Tuning a minibinder against a halobacterial carboxypeptidase regulatory-like domain

The starting design is a 74-residue minibinder that lays its first strand along a strand of the target, a carboxypeptidase regulatory-like domain-containing protein from Halobacteria. All structures and binding effects described here are computed predictions, not laboratory measurements.

Target: MPITRKLRIDIGTEMTVRVRDDRRQPVEGAVVSTETKSTRTDDHGLCTLQFGAPGFWKLTAAKSPTNRVAYTPASTLVRVVPNAAALRPYRPIGSR

Starting binder: GWADIFLSKSGKYAFTILMYEEDGEPRYALNIAKGTEEAKEKMEKIVEEAENEKISFEEAVDKAEELIEELENQ

This is the structural model for those sequences.
């Protein structure tokens, strides 16, 4: 699947995260985190995040197990790009 | 942008479908943190259908959830 350069979020853009289980029910209180921030989903399984710097950020969602329920954390990579054109003081190989 | 994250109660499956907008067009990515090879192959096909505009994002999420529900029930 060609997913690399097309998965881009501008700096400061709010990303909405929804966490649901295998019965399409919201997962309340799931911890959704990045390297610098964490938040918890609400009664509807929703939260929001913003990214403060360009680069690749790991987005992780996890929920503590209960008596009958064991969640495996989910993670994915999000690319955040500069809103203004980044000035390059040297020439990377891919910039030709 | 949107992230739809699925955490199965059994702990056997965990995946994320990302959707964001680029130039007014929806774009998708699938990350499967936990699942069988069968689940991965079938979910990749579902996401590919959404990327090729054969189904909508909501249809893709519905199909992915339905698939996992079936796999958990065997």
């Amino acid at each position: 699947m060609p997913i690399t350069r097309k998965l881009r979020i501008d700096i400061g853009t709010e990303m909405t995260v929804r966490v649901r289980d295998d019965r399409r029910q919201p997962v309340e209180g799931a911890v959704v985190s990045t390297e610098t921030k964490s938040t918890r989903t609400d009664d509807h399984g929703l939260c929001t995040l913003q990214f403060g710097a360009p680069g690749f950020w790991k987005l992780t969602a996890a929920k503590s197990p209960t008596n009958r329920v064991a969640y495996t954390p989910a993670s994915t990579l999000v690319r955040v790009v500069p809103n203004a054109a980044a000035l390059r003081p040297y020439r990377p190989i891919g910039s030709r | 942008g949107w992230a739809d994250i699925f955490l199965s109660k059994s702990g056997k499956y965990a995946f994320t479908i990302l959707m964001y907008e680029e130039d007014g067009e929806p774009r998708y990515a699938l990350n499967i943190a936990k699942g069988t090879e069968e689940a991965k192959e079938k979910m990749e096909k579902i996401v590919e259908e959404a990327e090729n505009e054969k189904i909508s994002f909501e249809e893709a999420v519905d199909k992915a959830e339905e698939l996992i529900e079936e796999l958990e029930n065997q």

Binder G1, A3, I5 and L7 form backbone hydrogen bonds with target T16, R18 and R20, and the following loop meets target A70 and T72. The binder's second and third strands cover target A74 and T76, while its second helix offers glutamates to target arginines. Each variant mutates the best binder so far, called the reference.

1. The mutation is E to G at position 22, a second-strand site that forms a salt bridge with target R8. It renders the binder far less potent in the prediction. No reliable pose emerges, possibly because glycine both removes the charge and loosens the strand.

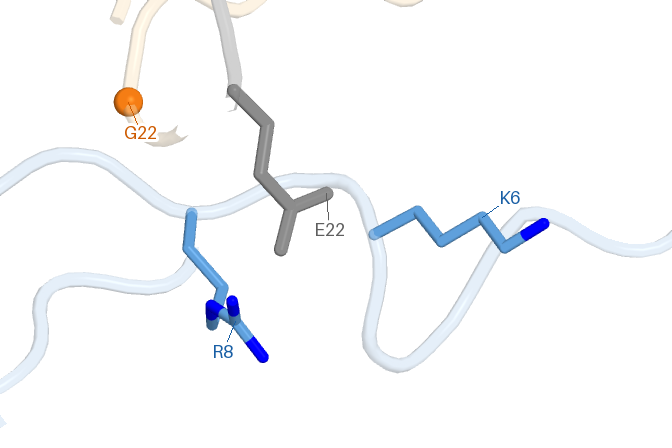
E to G at position 22, overlaid on the reference pose near target K6 and R8, with the old side chain gray, the new residue orange and target residues blue. Each close-up shows one of several predicted models, with close polar atoms joined by dashes; the text goes by what most predictions agree on, which may be fewer bonds.

2. This variant combines E to S at position 44 with E to W at position 66, helix sites without steady target contacts. Swapped into the reference, the pair impairs predicted binding. The binder's placement becomes uncertain, and the old contacts do not explain why.

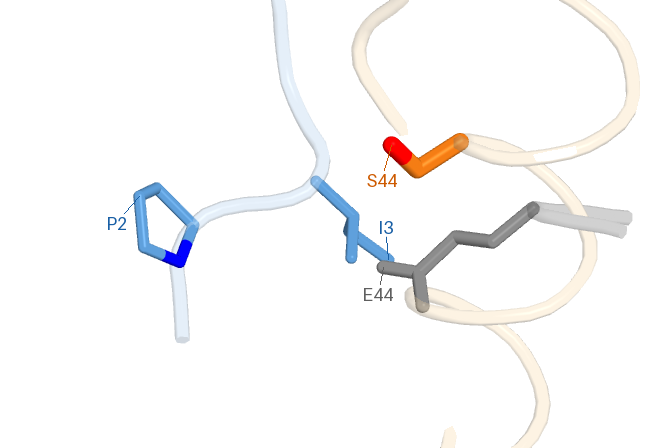
E to S at position 44, with target P2 and I3.

3. The loop takes S to Y at position 10 and G to D at position 11. Binder S10 grazes target A70, and G11 hydrogen-bonds through its backbone to target A70 and T72. Relative to the reference, this variant is expected to bind far worse. It has no dependable pose; the turn may need glycine's flexibility, though either mutation could be responsible.

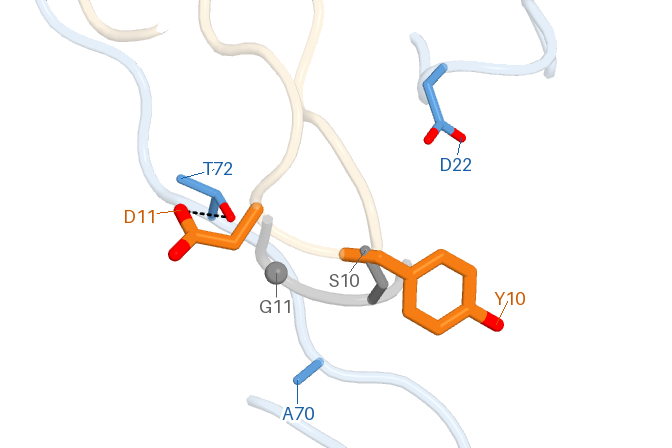
S to Y at position 10 and G to D at position 11, with target D22, A70 and T72.

4. Here A to M at position 3 accompanies E to R at position 48. Binder A3 pairs with the target strand and rests against target V17, while E48 has no lasting contact. The modelled interaction loses much of its strength against the reference. Docking is unresolved, perhaps because methionine crowds the paired strands.

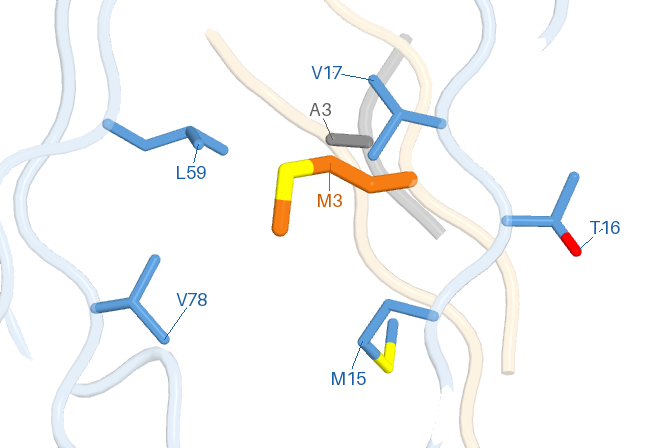
A to M at position 3, with target M15, V17 and L59.

5. T to G at position 16 alters a residue lying against target T76, and E to D at position 44 alters one with no steady partner. Together they render the binder far less potent in the model. The complex is poorly defined, plausibly because glycine gives up both packing and strand rigidity.

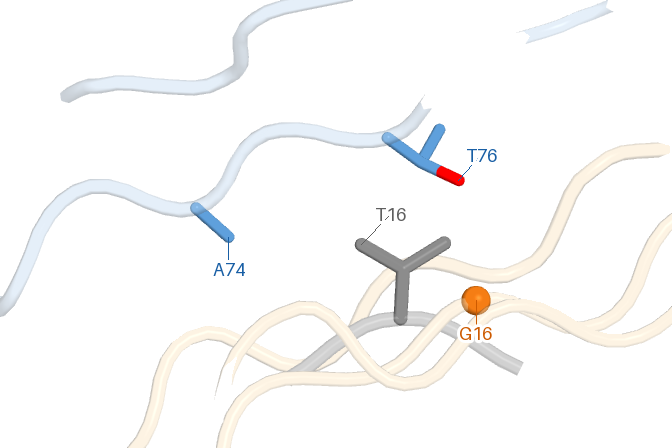
T to G at position 16, with target A74 and T76.

6. The first strand takes G to Y at position 1 and A to Q at position 3. Both old residues hydrogen-bond to target T16, and the alanine also contacts target V17 and R18. Placed in the reference, these mutations severely impair predicted binding. No convincing pose remains, suggesting that extra bulk at one or both sites disturbs strand pairing.

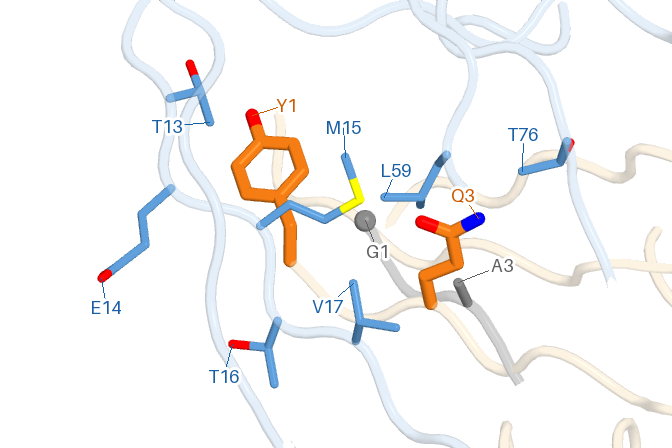
G to Y at position 1 and A to Q at position 3, with target E14, T16 and V17.

7. W to M at position 2 replaces a ring that lies against target T16. Relative to the reference, the variant is predicted to bind far worse. It cannot be placed with confidence, so flexible methionine seems a poor substitute for tryptophan's broad, flat surface.

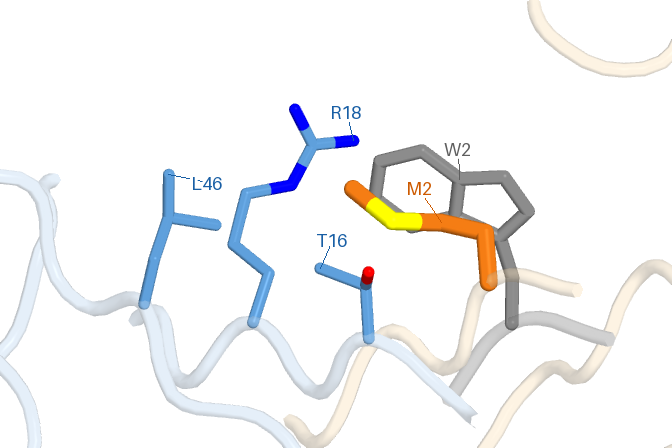
W to M at position 2, with target T16, R18 and L46.

8. V to F at position 47 changes a first-helix residue with no stable target contact. The computed interaction keeps roughly the strength of the reference, and the mutation is not adopted. The phenylalanine also finds no partner. Elsewhere, binder F6 gains packing with target R20 and binder D4 loses packing with target R18, which may cancel out.

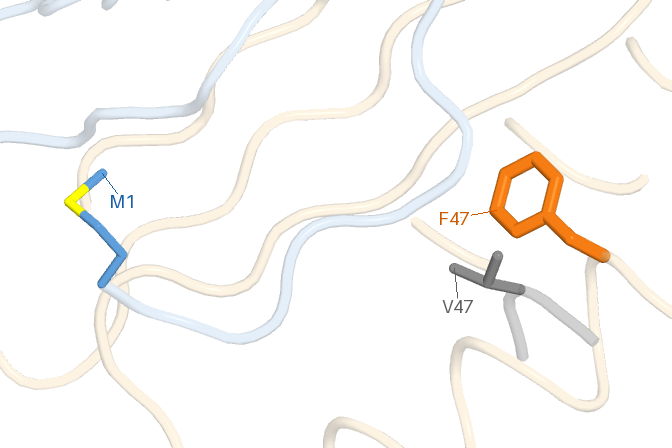
V to F at position 47, with target M1.

9. A to Y at position 33 changes a third-strand residue that sits against target A74. It renders the binder far less potent in the prediction. No trustworthy pose is found, probably because the ring is too large for this close approach.

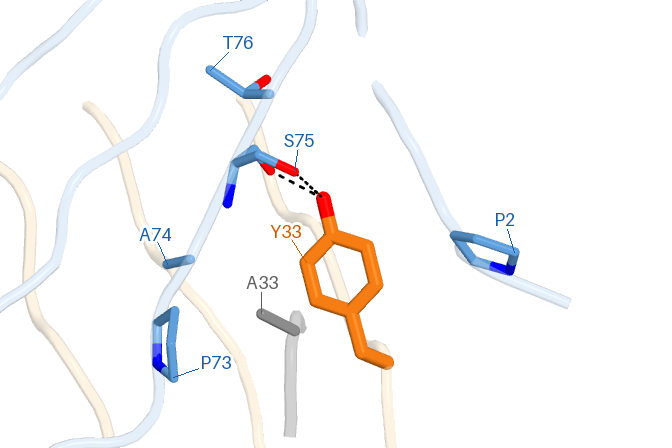
A to Y at position 33, with target P73, A74, S75 and T76.

10. This variant pairs I to F at position 32, which has no steady contact, with A to S at position 33, against target A74. Swapped into the reference, they boost predicted binding, and both are carried forward. Binder S33 keeps the packing and adds a hydrogen bond to the backbone of target S75, while binder W2 gains contact with target R18. The small hydroxyl is a plausible cause, but binder F32, though off the interface, could help indirectly.

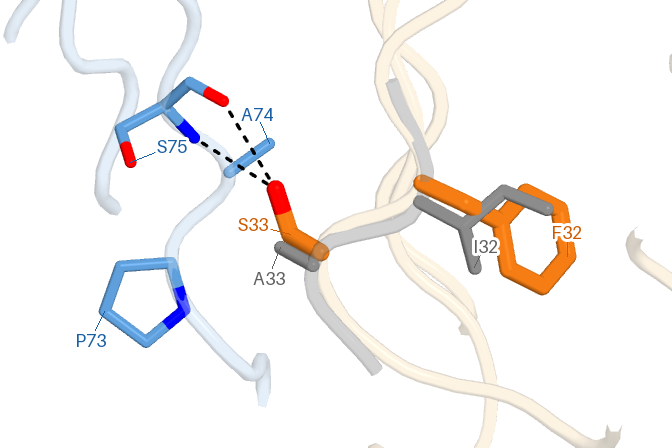
I to F at position 32 and A to S at position 33, with target P73, A74 and S75.

11. The first helix takes E to S at position 44 and E to L at position 51. In this reference, binder E44 touches target I3, and E51 has no regular partner. The modelled interaction gains strength, making this the new reference. Neither new residue holds a target contact, but binder N31 now hydrogen-bonds to the backbone of target S75 and binder I68 meets target D22. The benefit may come from a shift in seating.

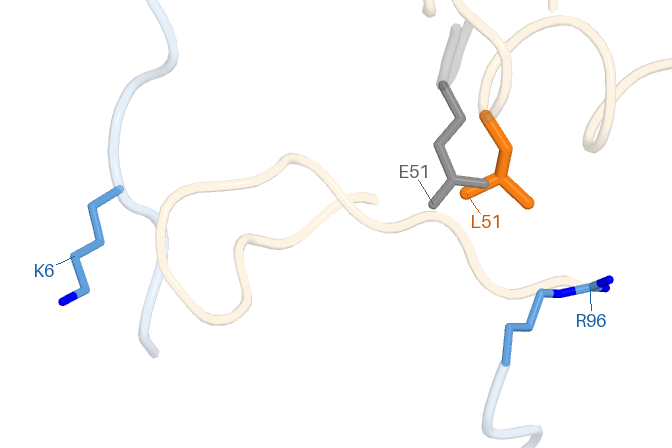
E to L at position 51, with target K6 and R96.

12. P to L at position 26 and E to V at position 53 replace residues that make no consistent target contact. They render the binder less potent in the model. The replacements make none either, but binder D62 loses a salt bridge with target R24, suggesting an indirect effect.

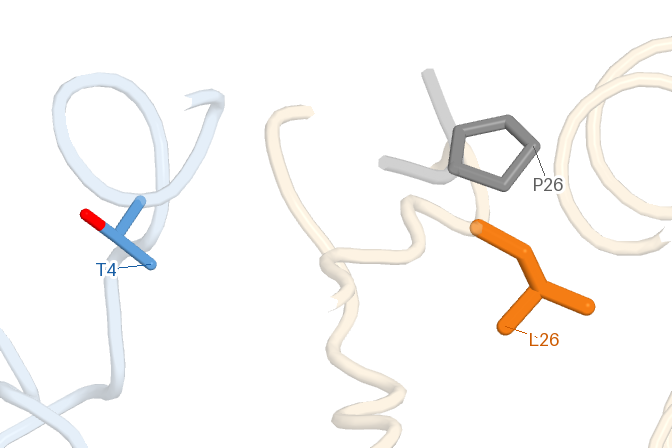
P to L at position 26, with target T4.

13. A to H at position 3 joins I to M at position 5. Both old residues pair with the target strand and touch target V17, and the isoleucine also reaches target A61. Introduced into the reference, the pair sharply impairs predicted binding. The pose is uncertain, again consistent with limited room at binder position 3, although that site never changes alone.

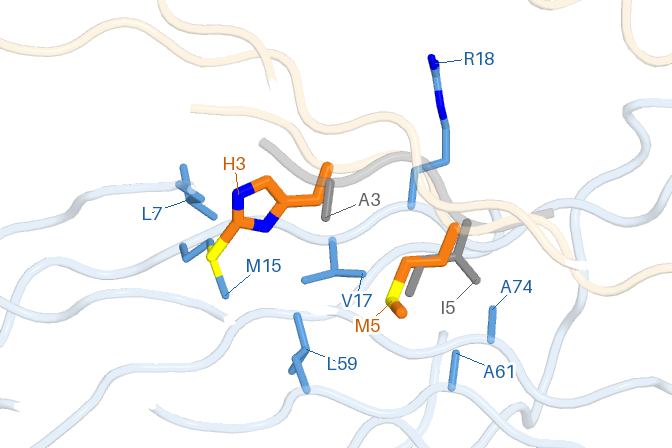
A to H at position 3 and I to M at position 5, with target M15, V17 and A61.

14. G to Q at position 11 comes with E to Q at position 21. The glycine's backbone bonds to target A70 and T72, whereas the glutamate has no steady contact. Relative to the reference, this variant is expected to bind far worse. It finds no reliable pose, adding to the suspicion that the turn needs glycine.

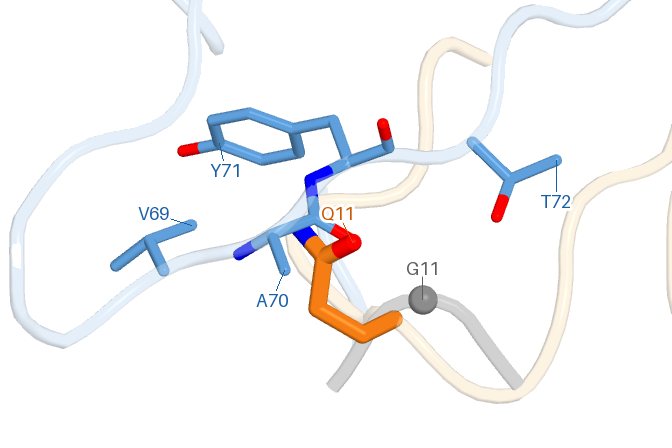
G to Q at position 11, overlaid on the reference pose, with target A70, Y71 and T72.

15. S to K at position 8 replaces a contact with target D22, and A to I at position 14 replaces one with target T72 and A74. The computed interaction loses a great deal of strength against the reference. No clear placement results. Branched isoleucine may not fit where alanine does, though the lysine could also disturb the loop.

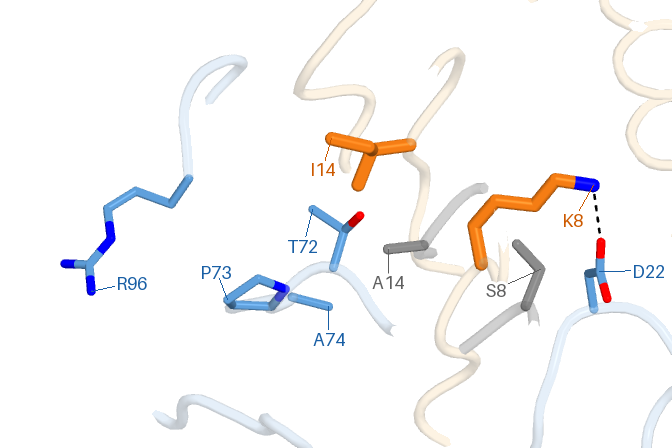
S to K at position 8 and A to I at position 14, with target D22, T72 and A74.

16. E to Y at position 21 changes a second-strand residue without a regular target partner. It renders the binder less potent in the prediction. The tyrosine only brushes target R8, while binder W2 loses its packing against target R18, apparently a poor trade.

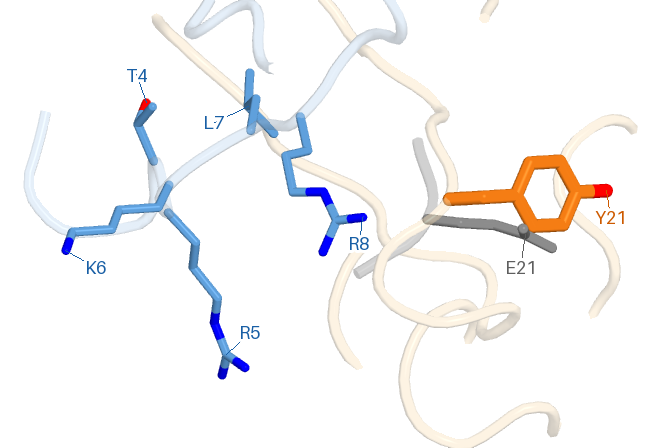
E to Y at position 21, with target K6, L7 and R8.

17. This variant has G to Y at position 24, a loop site without steady contacts, and E to D at position 69, which forms salt bridges with target R23 and R24. Swapped into the reference, they greatly impair modelled binding. The pose becomes unreliable: aspartate may be too short to reach the arginines, or the loop may need its glycine.

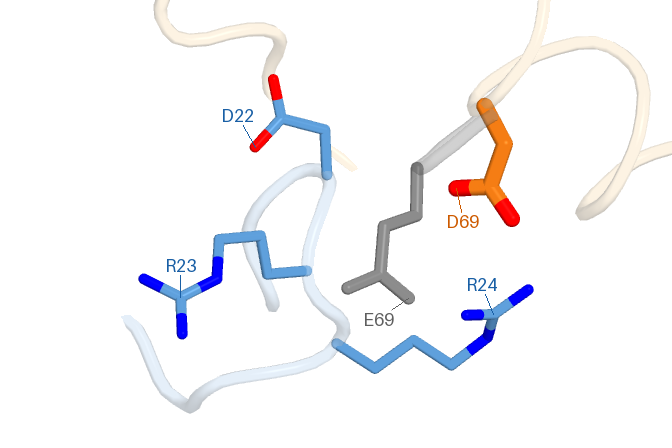
E to D at position 69, with target D22, R23 and R24.

18. E to W at position 66 now appears alone, replacing a glutamate that just skims target R24. Relative to the reference, it is predicted to bind better, and it is kept. The tryptophan lies against target R24, and binder E69 gains packing with target R23, although binder G11 loses its bond to target A70. An aromatic ring suits arginine's flat, charged end, which may explain the gain. Variant 2 has the same S44 and W66 yet fares worse, so the surrounding sequence appears to matter.

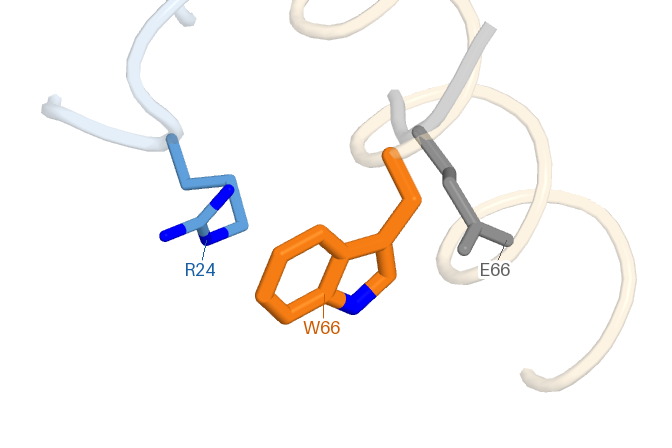
E to W at position 66, with target R24.

19. Y to Q at position 20 comes with L to E at position 51, a reversal at a site lacking steady contact. The tyrosine hydrogen-bonds to the backbone of target K6 and R8 and lies against target L7, R8 and I9. The predicted interaction gains strength over the reference, and both mutations stay. Binder Q20 still touches target L7 and I9, and binder E51 grazes target I3. The tyrosine's hydrogen bonds disappear, as do binder E22's salt bridge to target R8 and the packing of binder S8 and E69 against target D22 and R23, respectively. These contacts do not explain the gain, but they suggest that variant 1 suffers from more than a missing salt bridge.

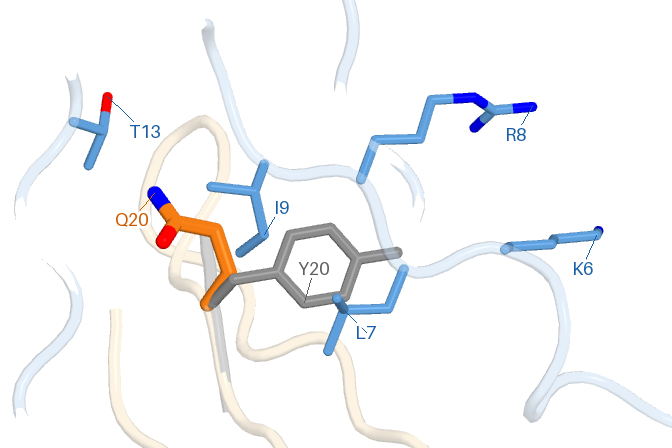
Y to Q at position 20, with target K6, L7, R8 and I9.

Variant 19 is the best overall, with a confidently modelled interface and far better predicted binding than the start. It carries Y to Q at position 20, I to F at position 32, A to S at position 33, E to S at position 44 and E to W at position 66.

Final binder: GWADIFLSKSGKYAFTILMQEEDGEPRYALNFSKGTEEAKEKMSKIVEEAENEKISFEEAVDKAEWLIEELENQ

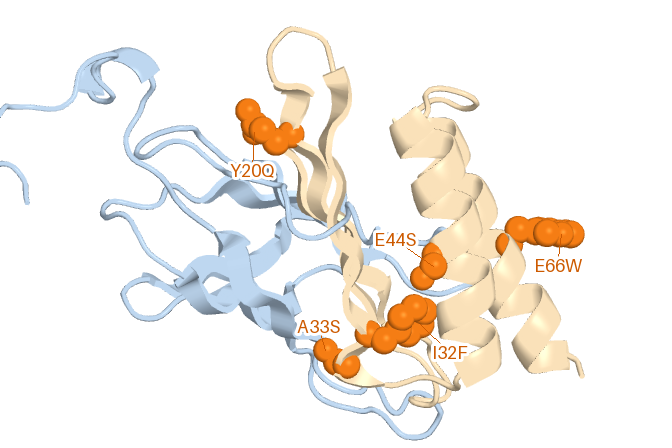
The final complex, with the target pale blue, the binder pale orange and side chains that differ from the start as orange spheres.

The predictions favor a binder whose first strand pairs with target residues 14 to 20, with a broad aromatic at binder position 2, a small side chain at 3, and hydrophobic residues at 5 and 7 against target V17, V19 and Y71. They also favor keeping binder G11 in the turn and compact residues at 14, 16 and 33 over target residues 72 to 76, where binder S33 adds a hydrogen bond. The target's arginines are best met by binder acids at 4, 58 and 65 and, in the final context, tryptophan at 66.

In the binder, the predictions argue against bulk at 33, methionine at 2 and glycine in the second strand. Larger residues at 3, 11 and 14 also look risky, although that evidence, like that for glycine at 16, comes only from paired mutations.